# Reading the interface between a nanobody and a ketosteroid isomerase-related protein

The starting design is a 118-residue nanobody (VHH) that sits with its CDR loops and part of its framework against the strands, loops and a helix of its target, a ketosteroid isomerase-related protein from Lactobacillaceae.

Target sequence: MNNTDLPQVINQFVEYTNSENSKDFINLFAEEAILNDWGRIFKGRDSISEWNKNENIGKKSRFQILDSHETAVNNWMVQIKVNGNGFNGTGPMEFKISDNHILSIRILPN

Starting nanobody: QVKLEESGGGLVQAGGSLRLSCAASGSISSIKSIGWFRQAPGKEREFVADIGIRDRIKYYADSVKGRFTIYRDNYKNTVYLQMNSLKPEDTAVYYCNARPMFSFTAYWGQGTQVTVSS

Backbone model:
């Protein structure tokens, strides 16, 4: 269930993943954005695009937002349920954002 | 539950090689990837490499690319880390790590010490 209080870019991250829109998905990220997937670091749009292909849209991931809260200015903790051909489960993702772009995502182990 | 047993650590001269092994047992059908983290004294644990069990996709930290190779024995539940051209900066306790498919909670081994002398 989408949270209407969430920044637009976080809702779009979920929306573009669920619609398999890789082009618009990648454009959500700042050019030097960092995606940290359990310690695996993907820096920049090219690297994040490879992660998206291998782990996310390429695995037909489907996201459902279960809960969210702002932990600091422009820093959001989002509980996401994931289903797909790769990872399936529920866990937290930490988003740092600026204006209309994602600066970083950290997918937490736990 | 999944148990992870590391082996292959030790003392080696700079430029040398070691091979670490991680033997996995238990409920291993639910594991997405197996890999390695390392922790030097006074530093945070950092990712080294992992391999997807089903898709066989490999990831490496930038600091080890071209020197370390991760691979899996197809007939054993064992993942290997071949470490070549070792540097003193590679000195750390190396922990095997298994990432489950259905949980955000990882499994960890007890660690094996790798010491690279200059």
């Amino acid at each position: 269930m989408n949270n209407t209080d969430l920044p637009q870019v976080i809702n779009q991250f979920v929306e573009y993943t669920n619609s398999e829109n890789s082009k618009d998905f990648i454009n959500l990220f700042a050019e030097e954005a960092i995606l940290n997937d359990w310690g695996r670091i993907f820096k920049g749009r090219d690297s994040i695009s490879e992660w998206n292909k291998n782990e996310n849209i390429g695995k037909k991931s489907r996201f459902q937002i279960l809960d969210s809260h702002e932990t600091a200015v422009n820093n959001w903790m989002v509980q996401i349920k994931v289903n797909g051909n790769g990872f399936n489960g529920t866990g937290p993702m930490e988003f740092k954002i600026s204006d209309n772009h994602i600066l970083s995502i950290r997918i937490l182990p736990n | 539950q999944v148990k992870l047993e590391e082996s292959g650590g030790g003392l080696v001269q700079a430029g040398g090689s070691l091979r670490l092994s991680c033997a996995a047992s238990g409920s291993i059908s639910s594991i997405k990837s197996i890999g390695w983290f390392r922790q030097a004294p006074g530093k945070e644990r950092e990712f080294v490499a992992d391999i997807g069990i089903r898709d066989r996709i490999k990831y490496y930290a930038d600091s080890v690319k071209g020197r370390f190779t991760i691979y899996r024995d197809n007939y054993k539940n064992t993942v290997y880390l071949q470490m070549n051209s070792l540097k003193p900066e590679d000195t750390a306790v190396y922990y095997c790590n298994a990432r489950p498919m259905f949980s955000f909670t990882a499994y960890w081994g007890q660690g094996t010490q790798v010491t690279v002398s200059s």

All structures and binding effects here are model predictions, and experiments might show something different. Numbering runs sequentially along each chain, not by an antibody scheme. Target residues are labelled as such; the rest belong to the binder.

K32 in CDR1 forms a salt bridge with target E55. In CDR2, D50 pairs with target R40 and D55 with target K59, I57 rests against target N54, and Y59 covers target R40, F42 and E55. Framework F47 meets target G39 and R40. In CDR3, R99 pairs with target D37, while M101, F102 and F104 lie along the target's loops.

Each design is compared with the parent sequence, meaning the best design so far.

## I57V and T105Y

How does this design fare against the parent sequence?

Result: It is predicted to fare worse. The shorter V57 still touches target N54. In CDR3, Y105 leans on target N110, where threonine only grazed target W38 and N110. These contacts do not explain the decline.

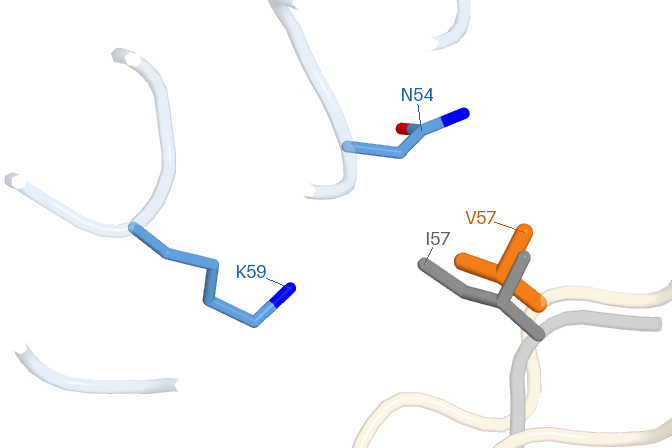
I57V near target N54 and K59, with the old side chain gray, the new one orange and target residues blue, as in all the close-ups. Dashes in these pictures mark polar contacts in a single prediction; the discussion ignores those that don't recur across predictions.

## I57M and Y59V

Do these changes undermine what the parent sequence does well?

Result: Yes, severely, in the prediction. The model finds no reliable placement for the binder. Valine cannot reproduce tyrosine's hydrogen bond to target E55, a plausible cost, but M57 may contribute too.

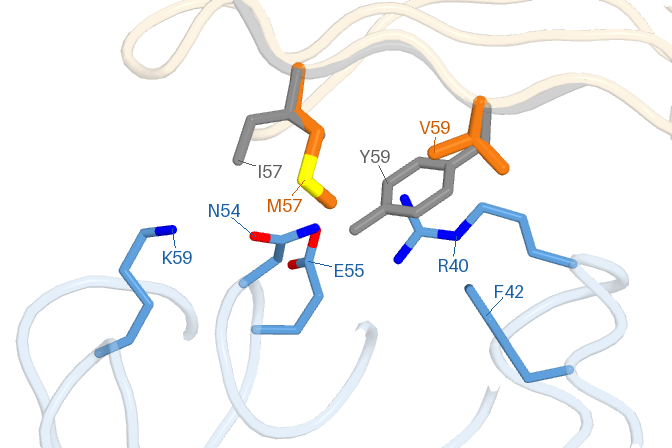
Y59V and I57M laid onto the earlier pose, with target R40, F42, N54, E55 and K59.

## F102L, S103T and A106V

Imagine these CDR3 changes together. How would affinity compare?

Result: Predicted affinity is lower. L102 keeps phenylalanine's contact with target N88, T103 remains marginal, and V106 presses more closely on target W38 than alanine did. The contacts offer no clear cause.

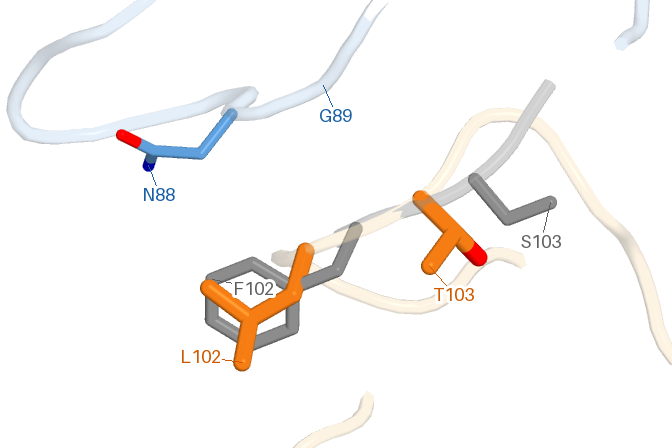
S103T and F102L beside target N88 and G89.

## M101S and F102N

If we make these changes, do we lose affinity?

Result: No, the model predicts a gain, and this becomes the parent sequence. Position 101 keeps its backbone hydrogen bond to target N88, which needs no particular side chain. N102 only skims target F87 and N88, where phenylalanine lay against the latter. Polar residues may suit this loop edge better than greasy ones, though neither change is tested alone.

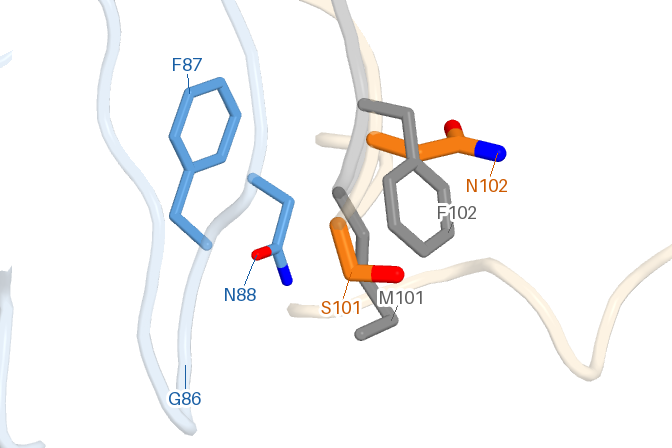
M101S and F102N beside target G86, F87 and N88.

## Y59R

If you tried Y59R, what would you anticipate?

Result: A steep predicted decline, with no dependable pose. Arginine could in principle pair with target E55, but it gives up the flat ring covering target R40 and F42. Its positive charge probably also sits badly beside target R40.

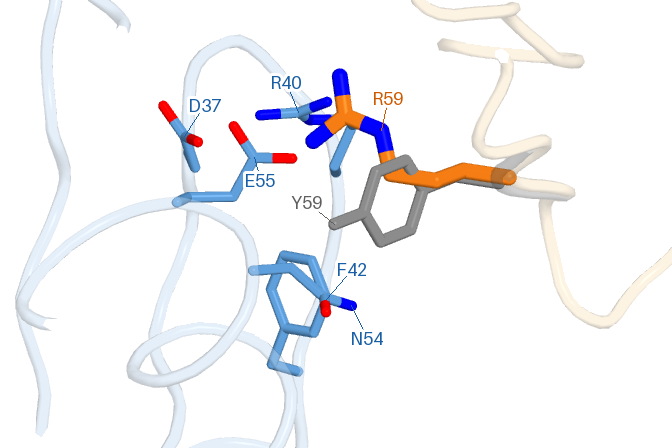
Y59R laid onto the earlier pose, with target D37, R40, F42, N54 and E55.

## R99W, S101H and F104N

What are these changes likely to do to binding?

Result: They are predicted to weaken it greatly, and the binder's position becomes uncertain. Tryptophan cannot form R99's salt bridge to target D37, and asparagine removes the ring lying against target W38, F87 and P109. Their effects cannot be separated from that of H101.

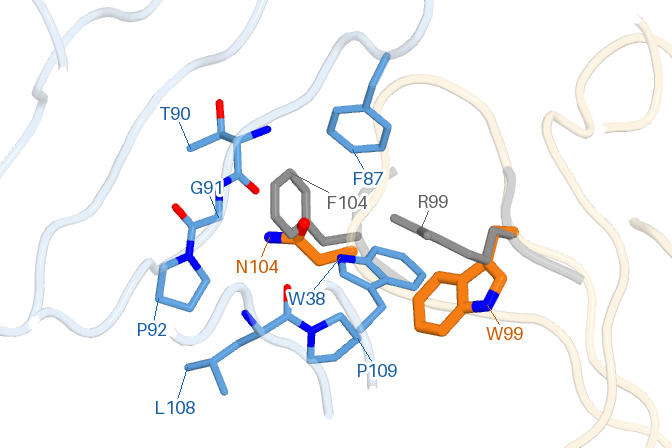
F104N and R99W laid onto the earlier pose, with target W38, F87, T90, G91, P92, L108 and P109.

## D50A, Y59M and T105D

How does this combination fare?

Result: Far worse in the prediction, and the pose shifts. A50 loses the salt bridge to target R40. M59 still touches that arginine but no longer reaches target F42 or E55, and F47 loses its hold on target R40. New contacts, including a hydrogen bond from D105 to target N110, apparently fail to compensate.

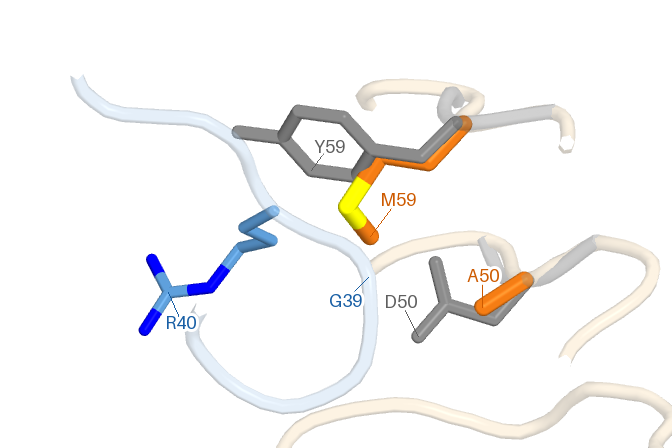
Y59M and D50A near target G39 and R40, with the old binder laid onto the new pose.

## K32S, D55F and P100Y

Do these changes undercut the parent sequence?

Result: Yes, predicted binding falls sharply and no convincing pose emerges. S32 and F55 cannot form the salt bridges to target E55 and K59, while Y100 replaces a rigid proline that grazed target F87. Lost charge pairing or a reshaped CDR3 could be responsible.

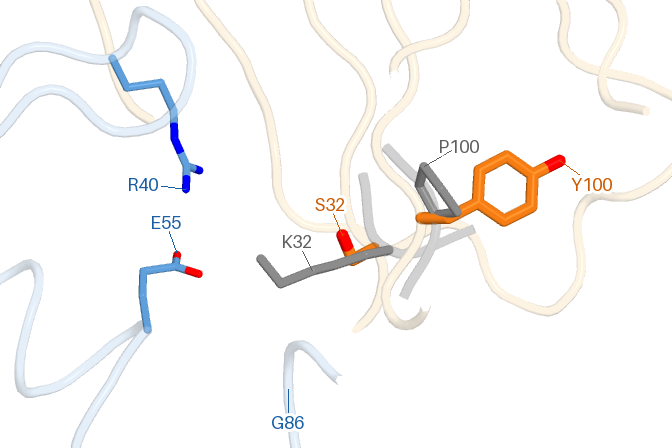
K32S and P100Y with target R40, E55 and G86.

## I57V

Imagine a binder differing from the parent sequence only by I57V. How would its affinity compare?

Result: The computed affinity is lower. Both residues touch target N54, so isoleucine's extra carbon may simply give a closer fit. This change could also account for some of the first design's decline.

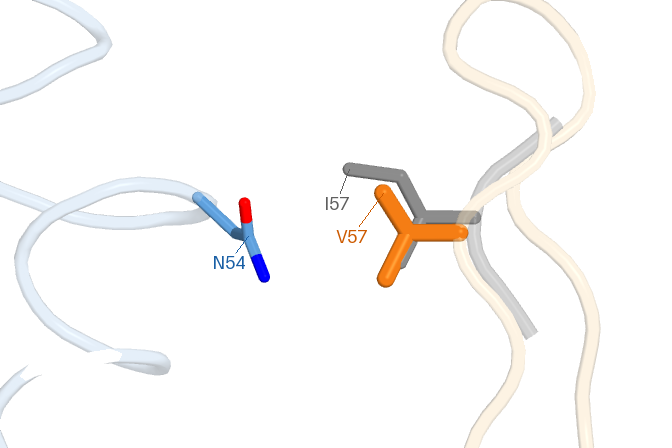
I57V beside target N54.

## Y59V

If we make Y59V alone, do we lose affinity?

Result: Yes, predicted affinity falls. Valine still touches target R40 and F42 but loses both the contact and the hydrogen bond with target E55. Reaching that helix appears to matter.

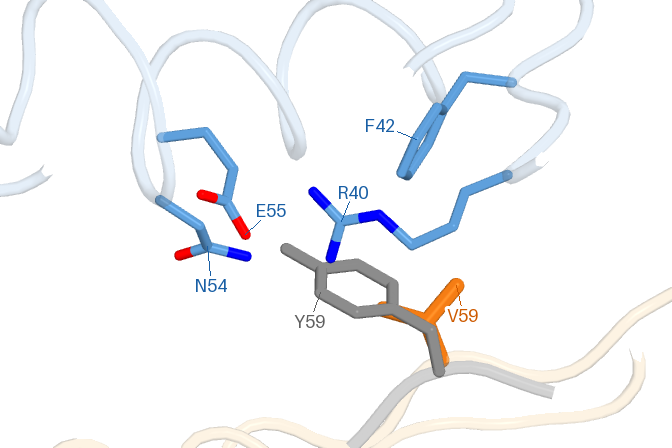
Y59V with target R40, F42, N54 and E55.

## S33A

What outcome would you anticipate from S33A?

Result: A predicted improvement, which is carried into the parent sequence. In CDR1, serine made no stable target contact, whereas alanine lightly touches target R40. Neighbouring K32 is also no longer close to that arginine, so reduced repulsion between positive charges may be part of the benefit.

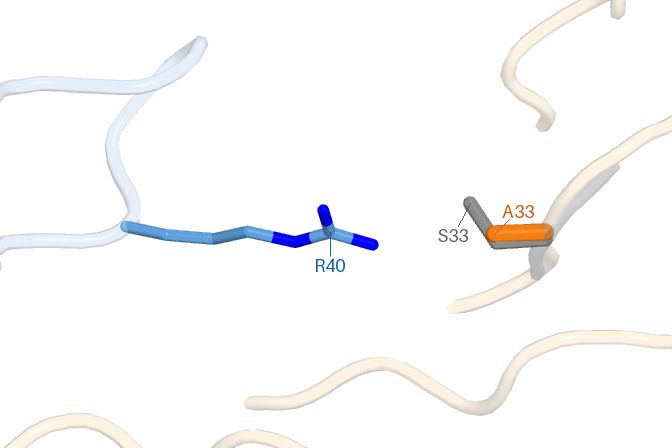
S33A beside target R40.

## Y59S and N102K

What is this pair likely to do to binding?

Result: The model expects much weaker binding and cannot place the binder reliably. Serine has a hydroxyl but lacks tyrosine's reach across target R40 and F42 to target E55. K102 adds a charge near target F87 and N88, with an unknown share of the effect.

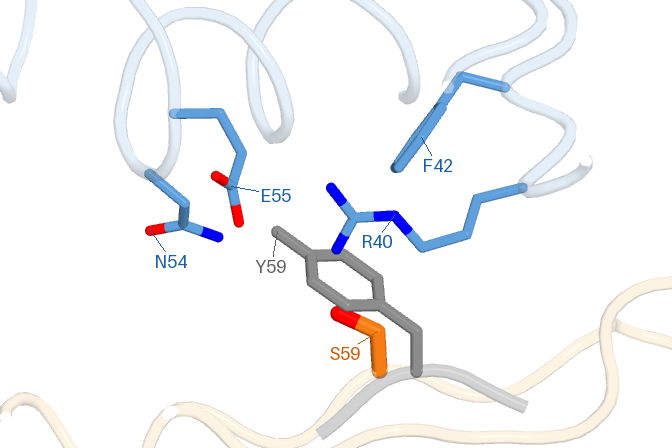
Y59S with target R40, F42, N54 and E55.

## Y59I

How does Y59I fare against the parent sequence?

Result: It is predicted to fare far worse. Like valine, isoleucine touches target R40 and F42 but misses target E55. K32 also returns to the vicinity of target R40. Hydrophobic bulk alone seems a poor substitute for a ring with a hydrogen-bond donor.

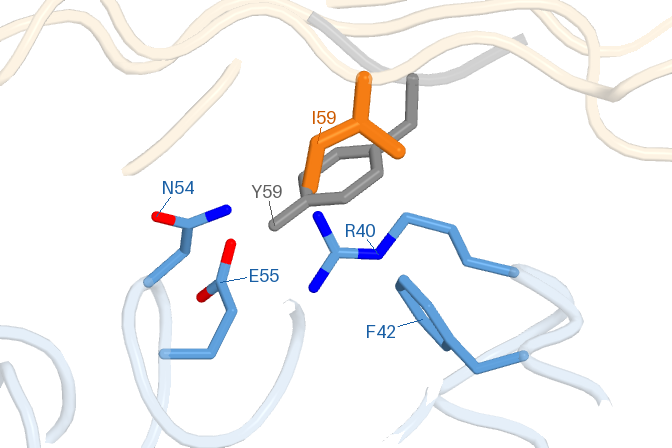
Y59I with target R40, F42, N54 and E55.

## K32Y, S101Q and F104S

Do these changes undermine the parent sequence?

Result: No, they are predicted to build on it, and this design becomes the parent sequence. Y32 trades lysine's salt bridge with target E55 for a hydrogen bond, rests against target G86, and removes a positive charge near target K59. Q101 keeps the backbone bond to target N88 and adds a hydrogen bond to the backbone of target G86.

S104 gives up phenylalanine's broad contact, including target F87 and P109, but bonds to the backbone of target T90 and keeps the backbone bond to target N110. Polar groups matched to exposed backbone may explain the gain, which belongs to the set as a whole.

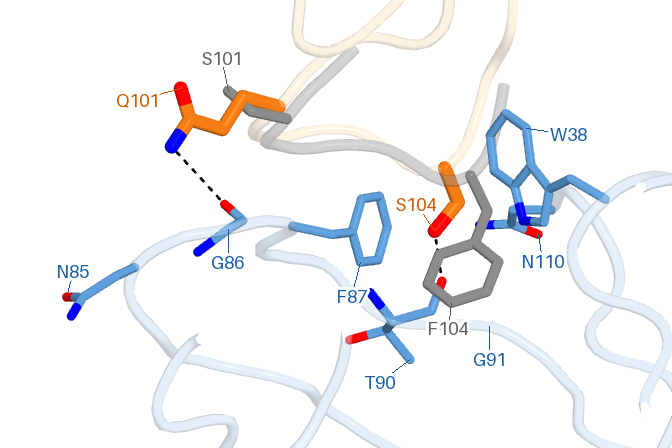
F104S and S101Q with target W38, N85, G86, F87, T90, G91 and N110.

## Y32F, Y59F and S104K

Imagine these changes together. How would affinity compare?

Result: Predicted affinity is far lower, with no trustworthy pose. Both phenylalanines lack the hydroxyl that can bond to target E55, and a long, charged lysine replaces the serine beside target T90. Each change removes a hydroxyl, but their individual costs are unknown.

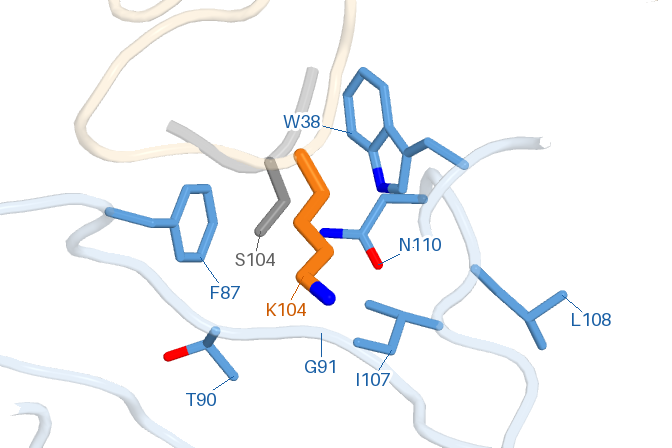
S104K with target W38, F87, T90, G91, I107, L108 and N110.

## A33Q and R99W

If we make these changes, do we lose affinity?

Result: Yes, the predicted loss is large. Q33 gains a hydrogen bond to target R40, and W99 lies against target W38 and P109. However, the salt bridge to target D37 disappears, as does S104's bond to target T90. Both designs containing R99W fall steeply, suggesting that the charge pair matters, although neither isolates it.

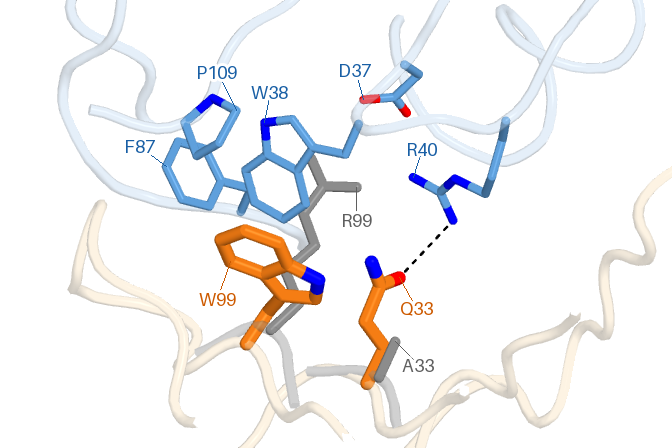
R99W and A33Q with target D37, W38, R40, F87 and P109.

## I57L and Y59W

If you tried this pair, what would you anticipate?

Result: Essentially no change in predicted binding, so the parent sequence stays. L57 still meets target N54. W59 preserves tyrosine's contacts, including the hydrogen bond to target E55, and extends to target E50, W51 and N54. Meanwhile S104 loses its bonds to target T90 and N110, so gains and losses may cancel.

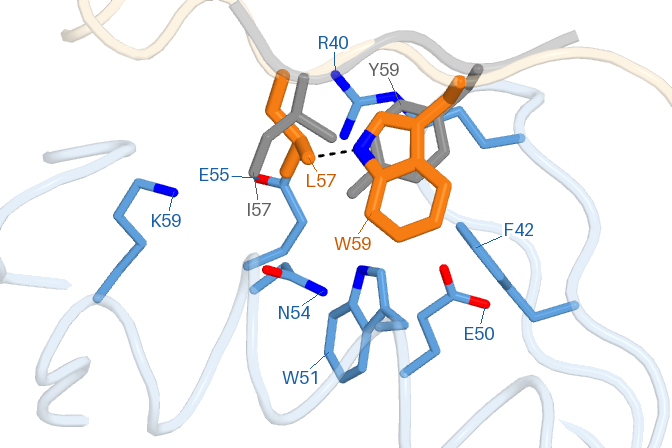
Y59W and I57L with target R40, F42, E50, W51, N54, E55 and K59.

## What this target wants from a binder

The best design overall is the one made by K32Y, S101Q and F104S. Relative to the start it carries K32Y, S33A, M101Q, F102N and F104S, and it is predicted to bind far better, with a confidently modelled interface.

Final sequence: QVKLEESGGGLVQAGGSLRLSCAASGSISSIYAIGWFRQAPGKEREFVADIGIRDRIKYYADSVKGRFTIYRDNYKNTVYLQMNSLKPEDTAVYYCNARPQNSSTAYWGQGTQVTVSS

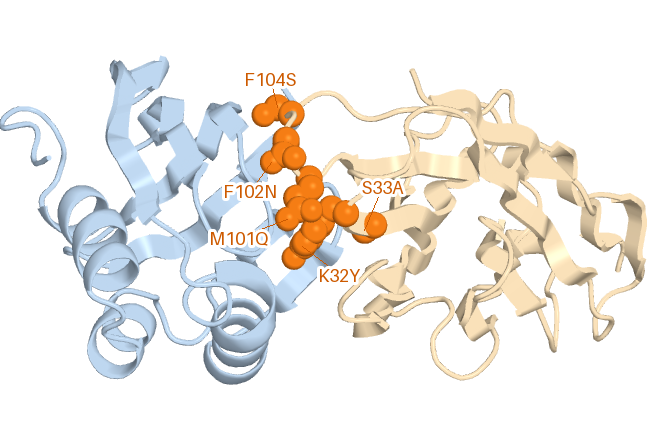
The whole final complex, with the target pale blue, the binder pale orange and side chains that differ from the start as orange spheres.

The predictions most clearly favor an aromatic hydrogen-bond donor at position 59, covering target R40 and F42 while reaching target E55. Tyrosine serves, and tryptophan keeps pace when paired with L57. Nearby, they favor isoleucine over valine at 57 and alanine over serine at 33.

The best design also retains the salt bridges from D50 to target R40, D55 to target K59 and R99 to target D37, with F47 against target G39 and R40. Every design that removes one of these charges is predicted to bind far worse, though always with other changes present. As a group, the predictions favor Y32 toward target E55 and uncharged polar residues at 101, 102 and 104, with Q101 and S104 bonding to the target's backbone.

They argue against small, aliphatic or positively charged residues at 59, and against giving up salt bridges or hydrogen bonds merely to add hydrophobic bulk.